Student: The target is a bacterial DUF5615 domain-containing protein: MKCLIDNQLPPALARFLTSRGVEAIHVTEVGLAEARDRDIWNYTLEHNYVLVTKDDDFLNISSQSPGGQFVWVRLGNCRAPELLQAFDRVWSATEACLNKGDRVVEIR

The starting nanobody, numbered sequentially, is: QVQLQESGGGLVQAGGSLRLSCAASRSLSDVYGLNWYRQPPGMQRELVATITRRGDANYADSVKGRFTISRDRARNTVYLQMNSLKPEDTGVYYCNAYWFNEEIDDLDPYWGQGTQVTVSS

Structure prediction before any mutation:
């Protein structure tokens, strides 16, 4: 499994996933920091990434261009340490859902 | 000034056991990732085992059932118990940990110097 972290989420989340043995990069690492959501989605399909994002636009985009998966982060605005603590609690379950083939996994 | 020091490597015959230790100079209670990697001769470093803050362990398929990662929070030490060793387990074993660095608002990875494990046939 490979993860692409969208621009609304900090690069530290990519480091966190890497610390759990998951290949992860942030959109800034591949020149997508200012990319449109559809271009980000197409990139995930082409390179077999799971997108991790706060943006609900991907619900529609993914239904129109199927074949990929994303994690929809519905945690409010929080600093990186709070976000990482939340992910620390839920990532094992999130990963299990993704491995079952769930197209969208919501974190609240 | 975080330091990780591995120990317990050595030469062992196939079928034997070794226990690796990694002493950390910083508390394991606030670590975000805690891992063992290995680098076989002439190959890239590969993940062997992970342990989460809650104590959940995961393993590479090649070592499942033979290796056990554990930790001792009181001693700030992580262990890798390696049983039923095979020649393909030969390599340098590295301890790896991630802590949050408030100066950069990001996780910092730390690596030990490595300990050699050699499994003879």

All structures and changes in binding here are predictions, not measurements.

The first mutant combines the nanobody changes R53K and L107Y. What happens?

Tutor: R53 in CDR2 rests against target D88, and L107 in CDR3 against target R15, F16 and L84. The pair is predicted to diminish binding greatly, leaving no reliable pose. Tyrosine may crowd the leucine's site, but either change could be responsible.

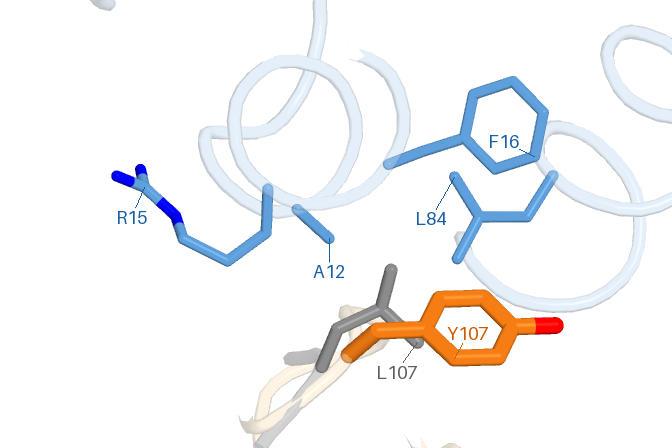
L107Y overlaid on the baseline pose near A12, R15, F16 and L84, with the old side chain gray, the new orange and target residues blue. Here and below, any dashes link polar atoms that lie close in one sampled model; a bond that most other predictions lack is treated as absent in the text.

Student: What about D106N?

Tutor: D106 in CDR3 touches target A12 and forms a salt bridge with target R15. This mutant ranks far worse and cannot be placed confidently. Losing the charge pairing may matter in this background.

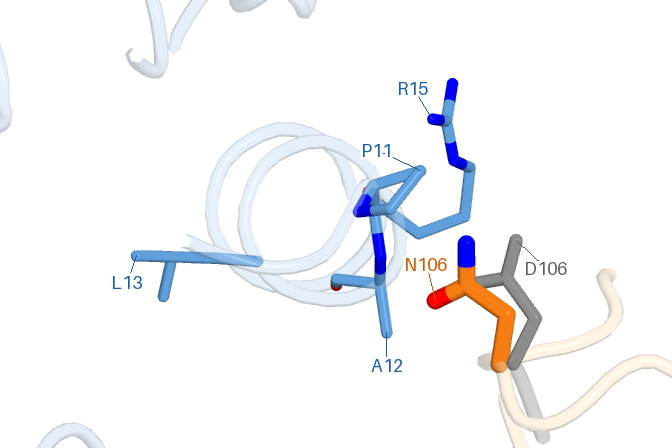
D106N overlaid on the baseline pose near target P11, A12, L13 and R15.

Student: And T52G?

Tutor: T52 in CDR2 leans on target R20. The change is predicted to be neutral, so the baseline stays. Glycine hardly reaches R20, while nanobody D56 gains a hydrogen bond to target S92, perhaps compensating.

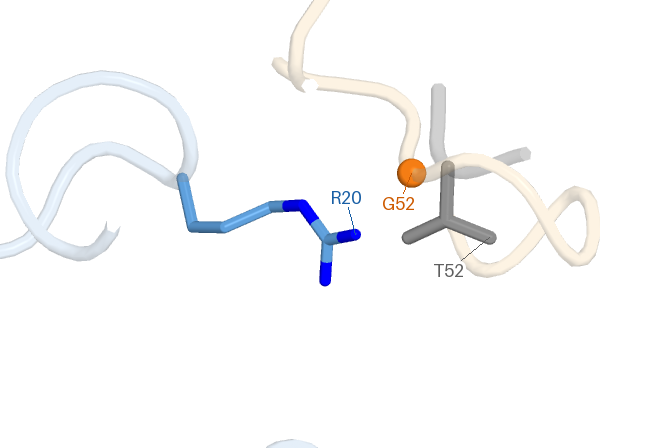
T52G beside target R20.

Student: How does I104T fare?

Tutor: I104 in CDR3 has no lasting contact with the target. The change is a predicted gain and enters the baseline. Threonine makes no steady contact either, so contacts don't explain the result.

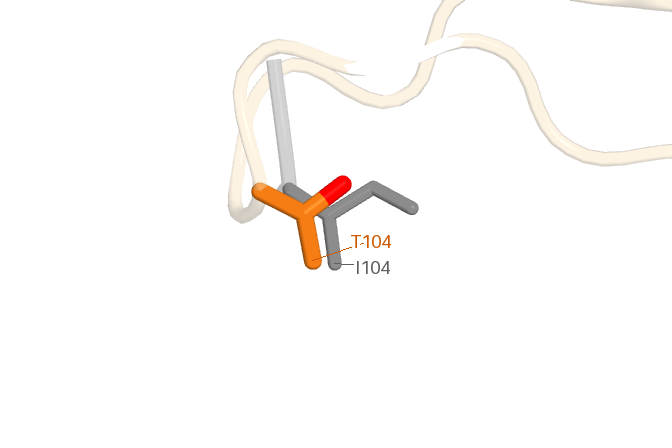
I104T, with no target residue close enough to draw.

Student: What does N35E do?

Tutor: N35 in CDR1 hydrogen-bonds to the backbone of target S19. The predicted loss is large, with no dependable pose. Glutamate is longer, charged and unable to donate a hydrogen bond, which probably suits this spot poorly.

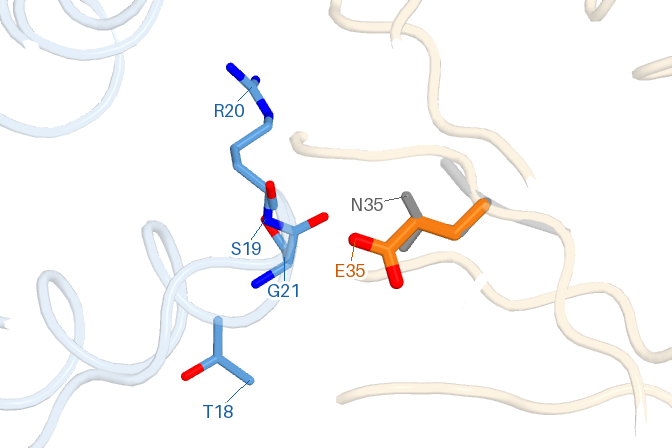
N35E overlaid on the baseline pose near target T18, S19, R20 and G21.

Student: And T50V?

Tutor: T50 in CDR2 only grazes target S19. Valine is predicted to boost binding and is carried forward. It settles against target R20, and nanobody R53 gains a backbone hydrogen bond to target D88. Swapping a hydroxyl for a methyl may suit the nonpolar stretch of R20's side chain.

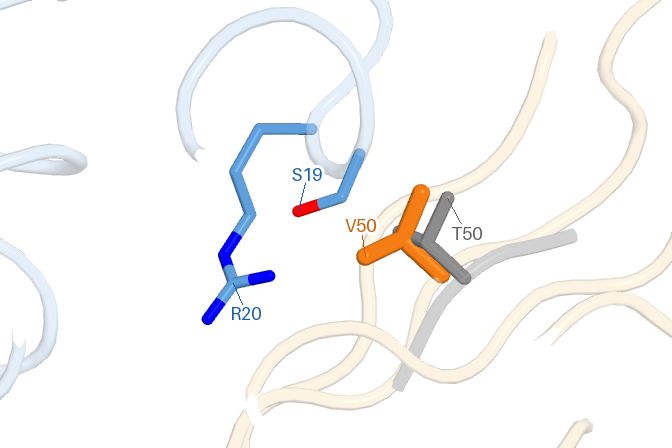
T50V beside target S19 and R20.

Student: What happens with Y98A?

Tutor: Y98 in CDR3 lies against target S19. The mutant ranks worse. Alanine has no steady contact, and nanobody Y32 picks up target P81 and Q85 while losing a backbone hydrogen bond to R20. The ring may help seat the nanobody.

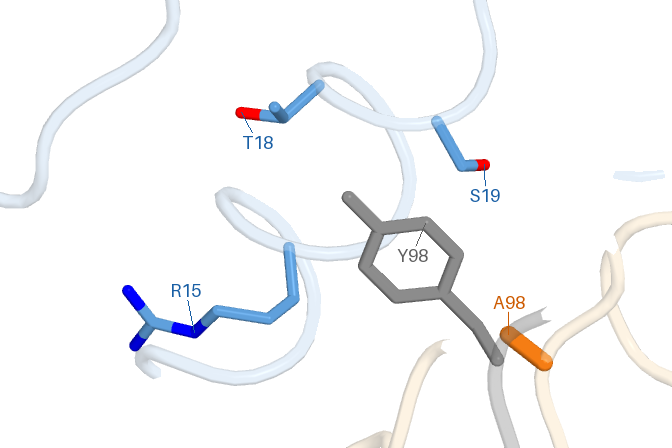
Y98A near target R15, T18 and S19.

Student: What about G33W with D106E?

Tutor: G33 in CDR1 brushes target S19 and R20, while D106 touches target A12 and pairs with R15. Together the changes are predicted to be very damaging, and no convincing pose emerges. Tryptophan may not fit, or the longer acid may be misplaced.

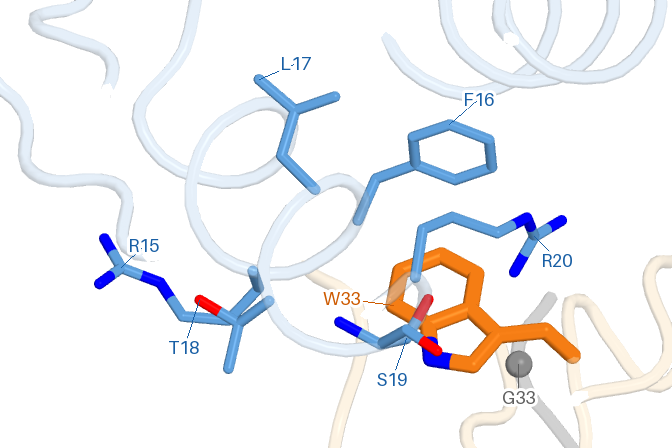
G33W overlaid on the baseline pose near target R15 through R20.

Student: And R53S with R54F?

Tutor: In CDR2, R53 touches target D88 and makes a backbone hydrogen bond to it, while R54 lies against target R89. This is a predicted loss. S53 still hydrogen-bonds to D88, and F54 contacts D88 and R89. Removing two positive charges near an aspartate may hurt, though their effects can't be separated.

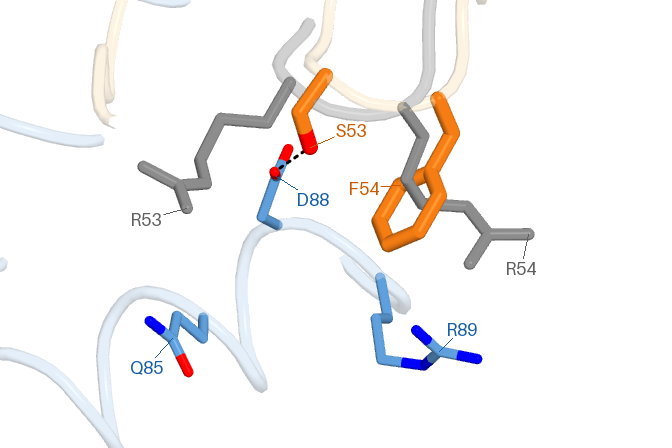
R53S and R54F near target Q85, D88 and R89.

Student: How do W99Y and D106N fare together?

Tutor: W99 in CDR3 has no stable target contact, and D106 still touches target A12 and pairs with R15. The combination is predicted to be advantageous and becomes the baseline. Y99 makes no steady contact, while N106 touches both target residues and hydrogen-bonds to A12's backbone. Nanobody Y32 gains contact with target P81, and R54 and L107 gain backbone hydrogen bonds to target D88 and R15, respectively.

D106N alone ranked far worse earlier, so its effect seems to depend on context, whether W99Y or the I104T and T50V already present. Neither new change earns the credit alone.

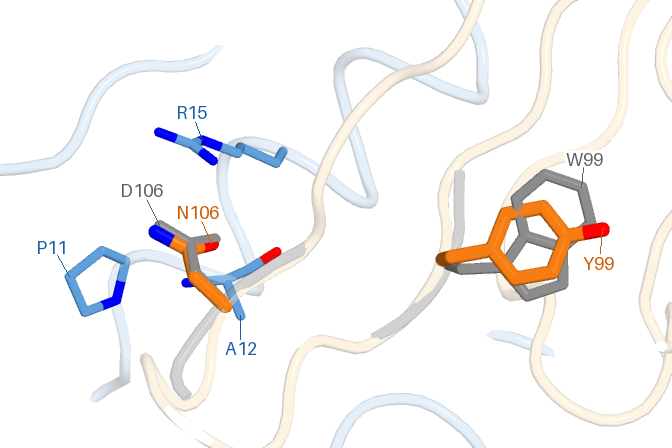
D106N and W99Y, with target P11, A12 and R15.

Student: What about N106R with D108T?

Tutor: N106 holds target A12 and R15, and D108 in CDR3 forms a salt bridge with that same arginine. Predicted binding falls sharply, with no trustworthy pose. Adding a positive charge and removing a negative one beside R15 could each contribute.

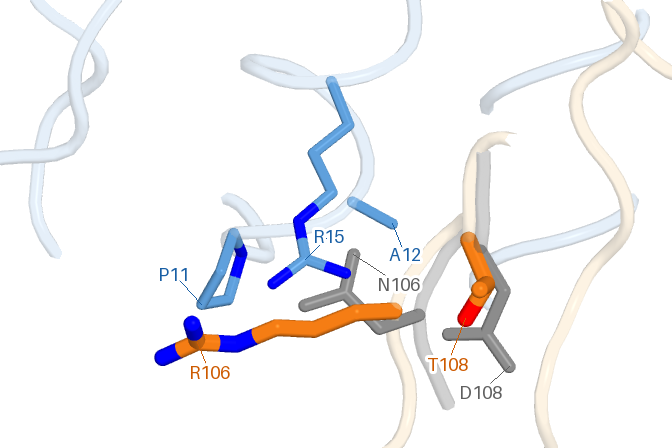
N106R and D108T overlaid on the baseline pose near target P11, A12 and R15.

Student: And Y98D?

Tutor: Y98 now rests on target R15 and S19. The mutant ranks far worse. D98 forms a salt bridge with R15, and nanobody L107 reaches target A12. However, N35 loses its hydrogen bond to target S19, N106 its contact with R15, and L107 its backbone bond to R15. As with alanine, losing the ring seems to unsettle other contacts.

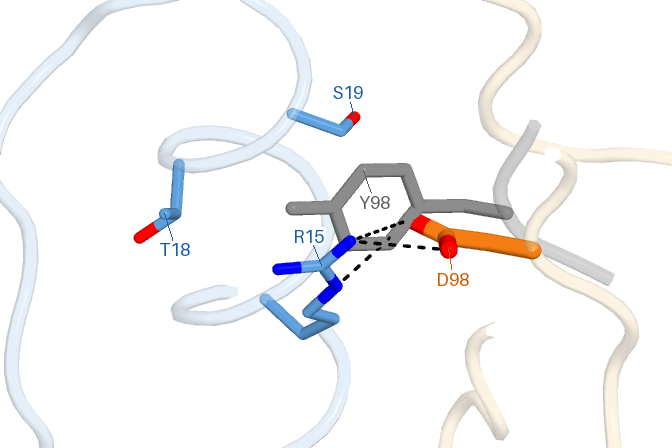
Y98D near target R15, T18 and S19.

Student: What does Y32I do?

Tutor: Y32 in CDR1 touches target P81 and L84 and makes a backbone hydrogen bond to R20. Isoleucine is predicted to diminish binding. It keeps that bond but contacts target F16 instead, while nanobody R53 and R54 lose their hold on target D88. Tyrosine's reach may help position CDR2 as well.

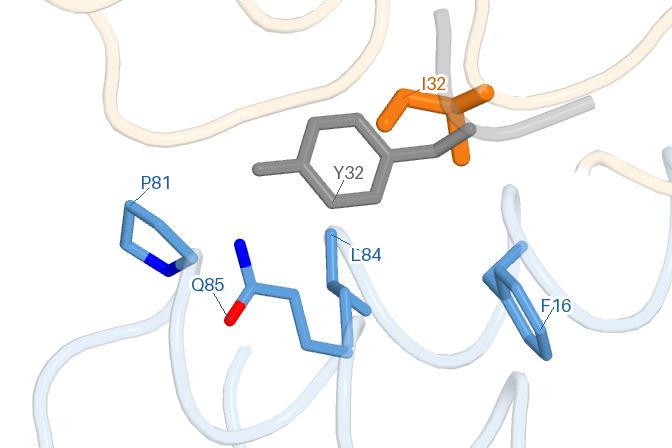
Y32I near target F16, P81, L84 and Q85.

Student: How about L107D?

Tutor: L107 nestles against target R15, F16 and L84, with a backbone hydrogen bond to R15. Aspartate brings a large predicted loss and no reliable pose. Burying a charge against phenylalanine and leucine is probably costly, even with an arginine nearby.

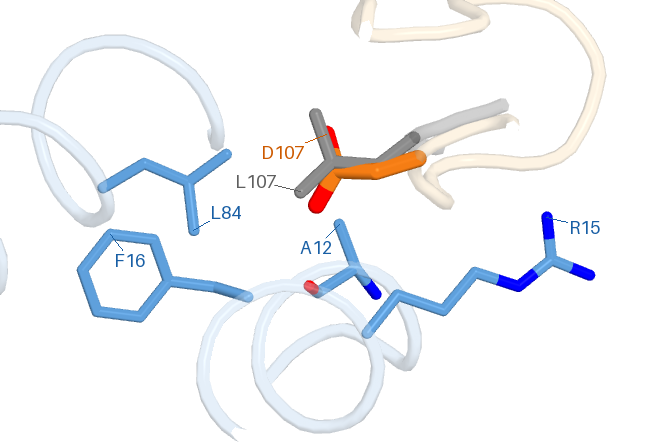
L107D overlaid on the baseline pose near target A12, R15, F16 and L84.

Student: And N58E with F100G?

Tutor: N58 in CDR2 skims target S92, while F100 in CDR3 covers target A80 and P81. The mutant ranks far worse, and its placement is uncertain. Glycine removes a nonpolar surface and may loosen the loop, but N58E could share the blame.

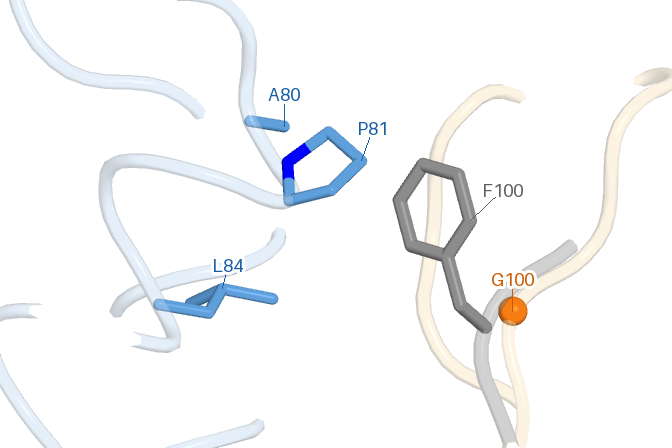
F100G overlaid on the baseline pose near target A80, P81 and L84.

Student: What about R53K with Y98D?

Tutor: R53 holds target D88, and Y98 touches target R15 and S19. The pair is predicted to be severely damaging. K53 scarcely meets D88, while D98 again pairs with R15. Nanobody N96 and P109 gain contacts with R15, and R54 with target R89, but N106 and L107 lose interactions with R15, and Y32 leaves target P81. Y98D alone could account for a loss this large.

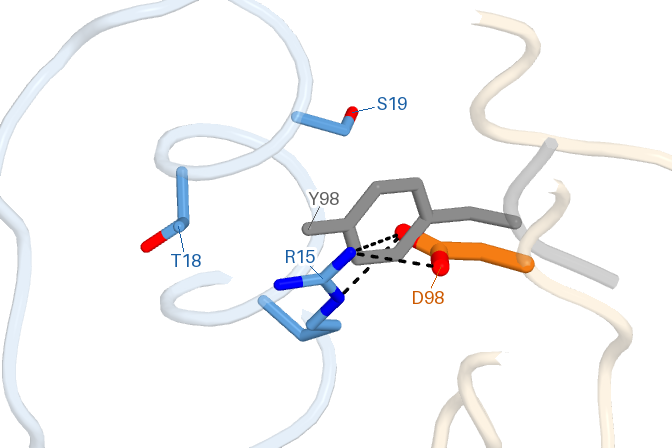
Y98D beside target R15, T18 and S19.

Student: Which design is best overall?

Tutor: The one carrying T50V, W99Y, I104T and D106N. It ranks far better than the start, with a confidently predicted interface: QVQLQESGGGLVQAGGSLRLSCAASRSLSDVYGLNWYRQPPGMQRELVAVITRRGDANYADSVKGRFTISRDRARNTVYLQMNSLKPEDTGVYYCNAYYFNEETDNLDPYWGQGTQVTVSS

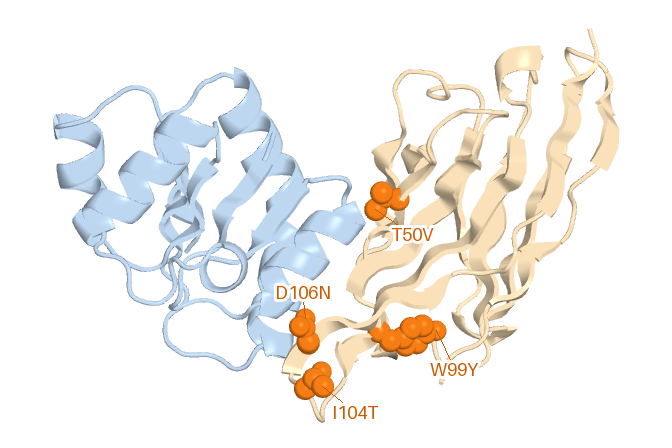
The final complex, with the target pale blue, the nanobody pale orange and changed side chains as orange spheres.

Student: What does this target want from a binder?

Tutor: The predictions favor nonpolar cover for its helical face: leucine at nanobody 107 against target F16 and L84, and tyrosines at 32, against P81 and L84, and 98, against R15 and S19. F100 covers target A80 and P81, though it is never changed alone. Valine is preferred to threonine at 50, while T52's side chain seems dispensable.

The favored polar contacts are nanobody N35 with target S19's backbone, D108 with target R15, and R53 and R54 around target D88, although the evidence for those charged residues comes from paired changes. Asparagine at 106 is favored only in the later background, alongside Y99 and T104, which make no steady target contact.

The predictions argue against acids at 35, 98 and 107, against giving up the rings at 32 and 98, and, less certainly, against extra bulk at 33 or 107. A new salt bridge to target R15 is no predicted advantage when the surrounding contacts give way.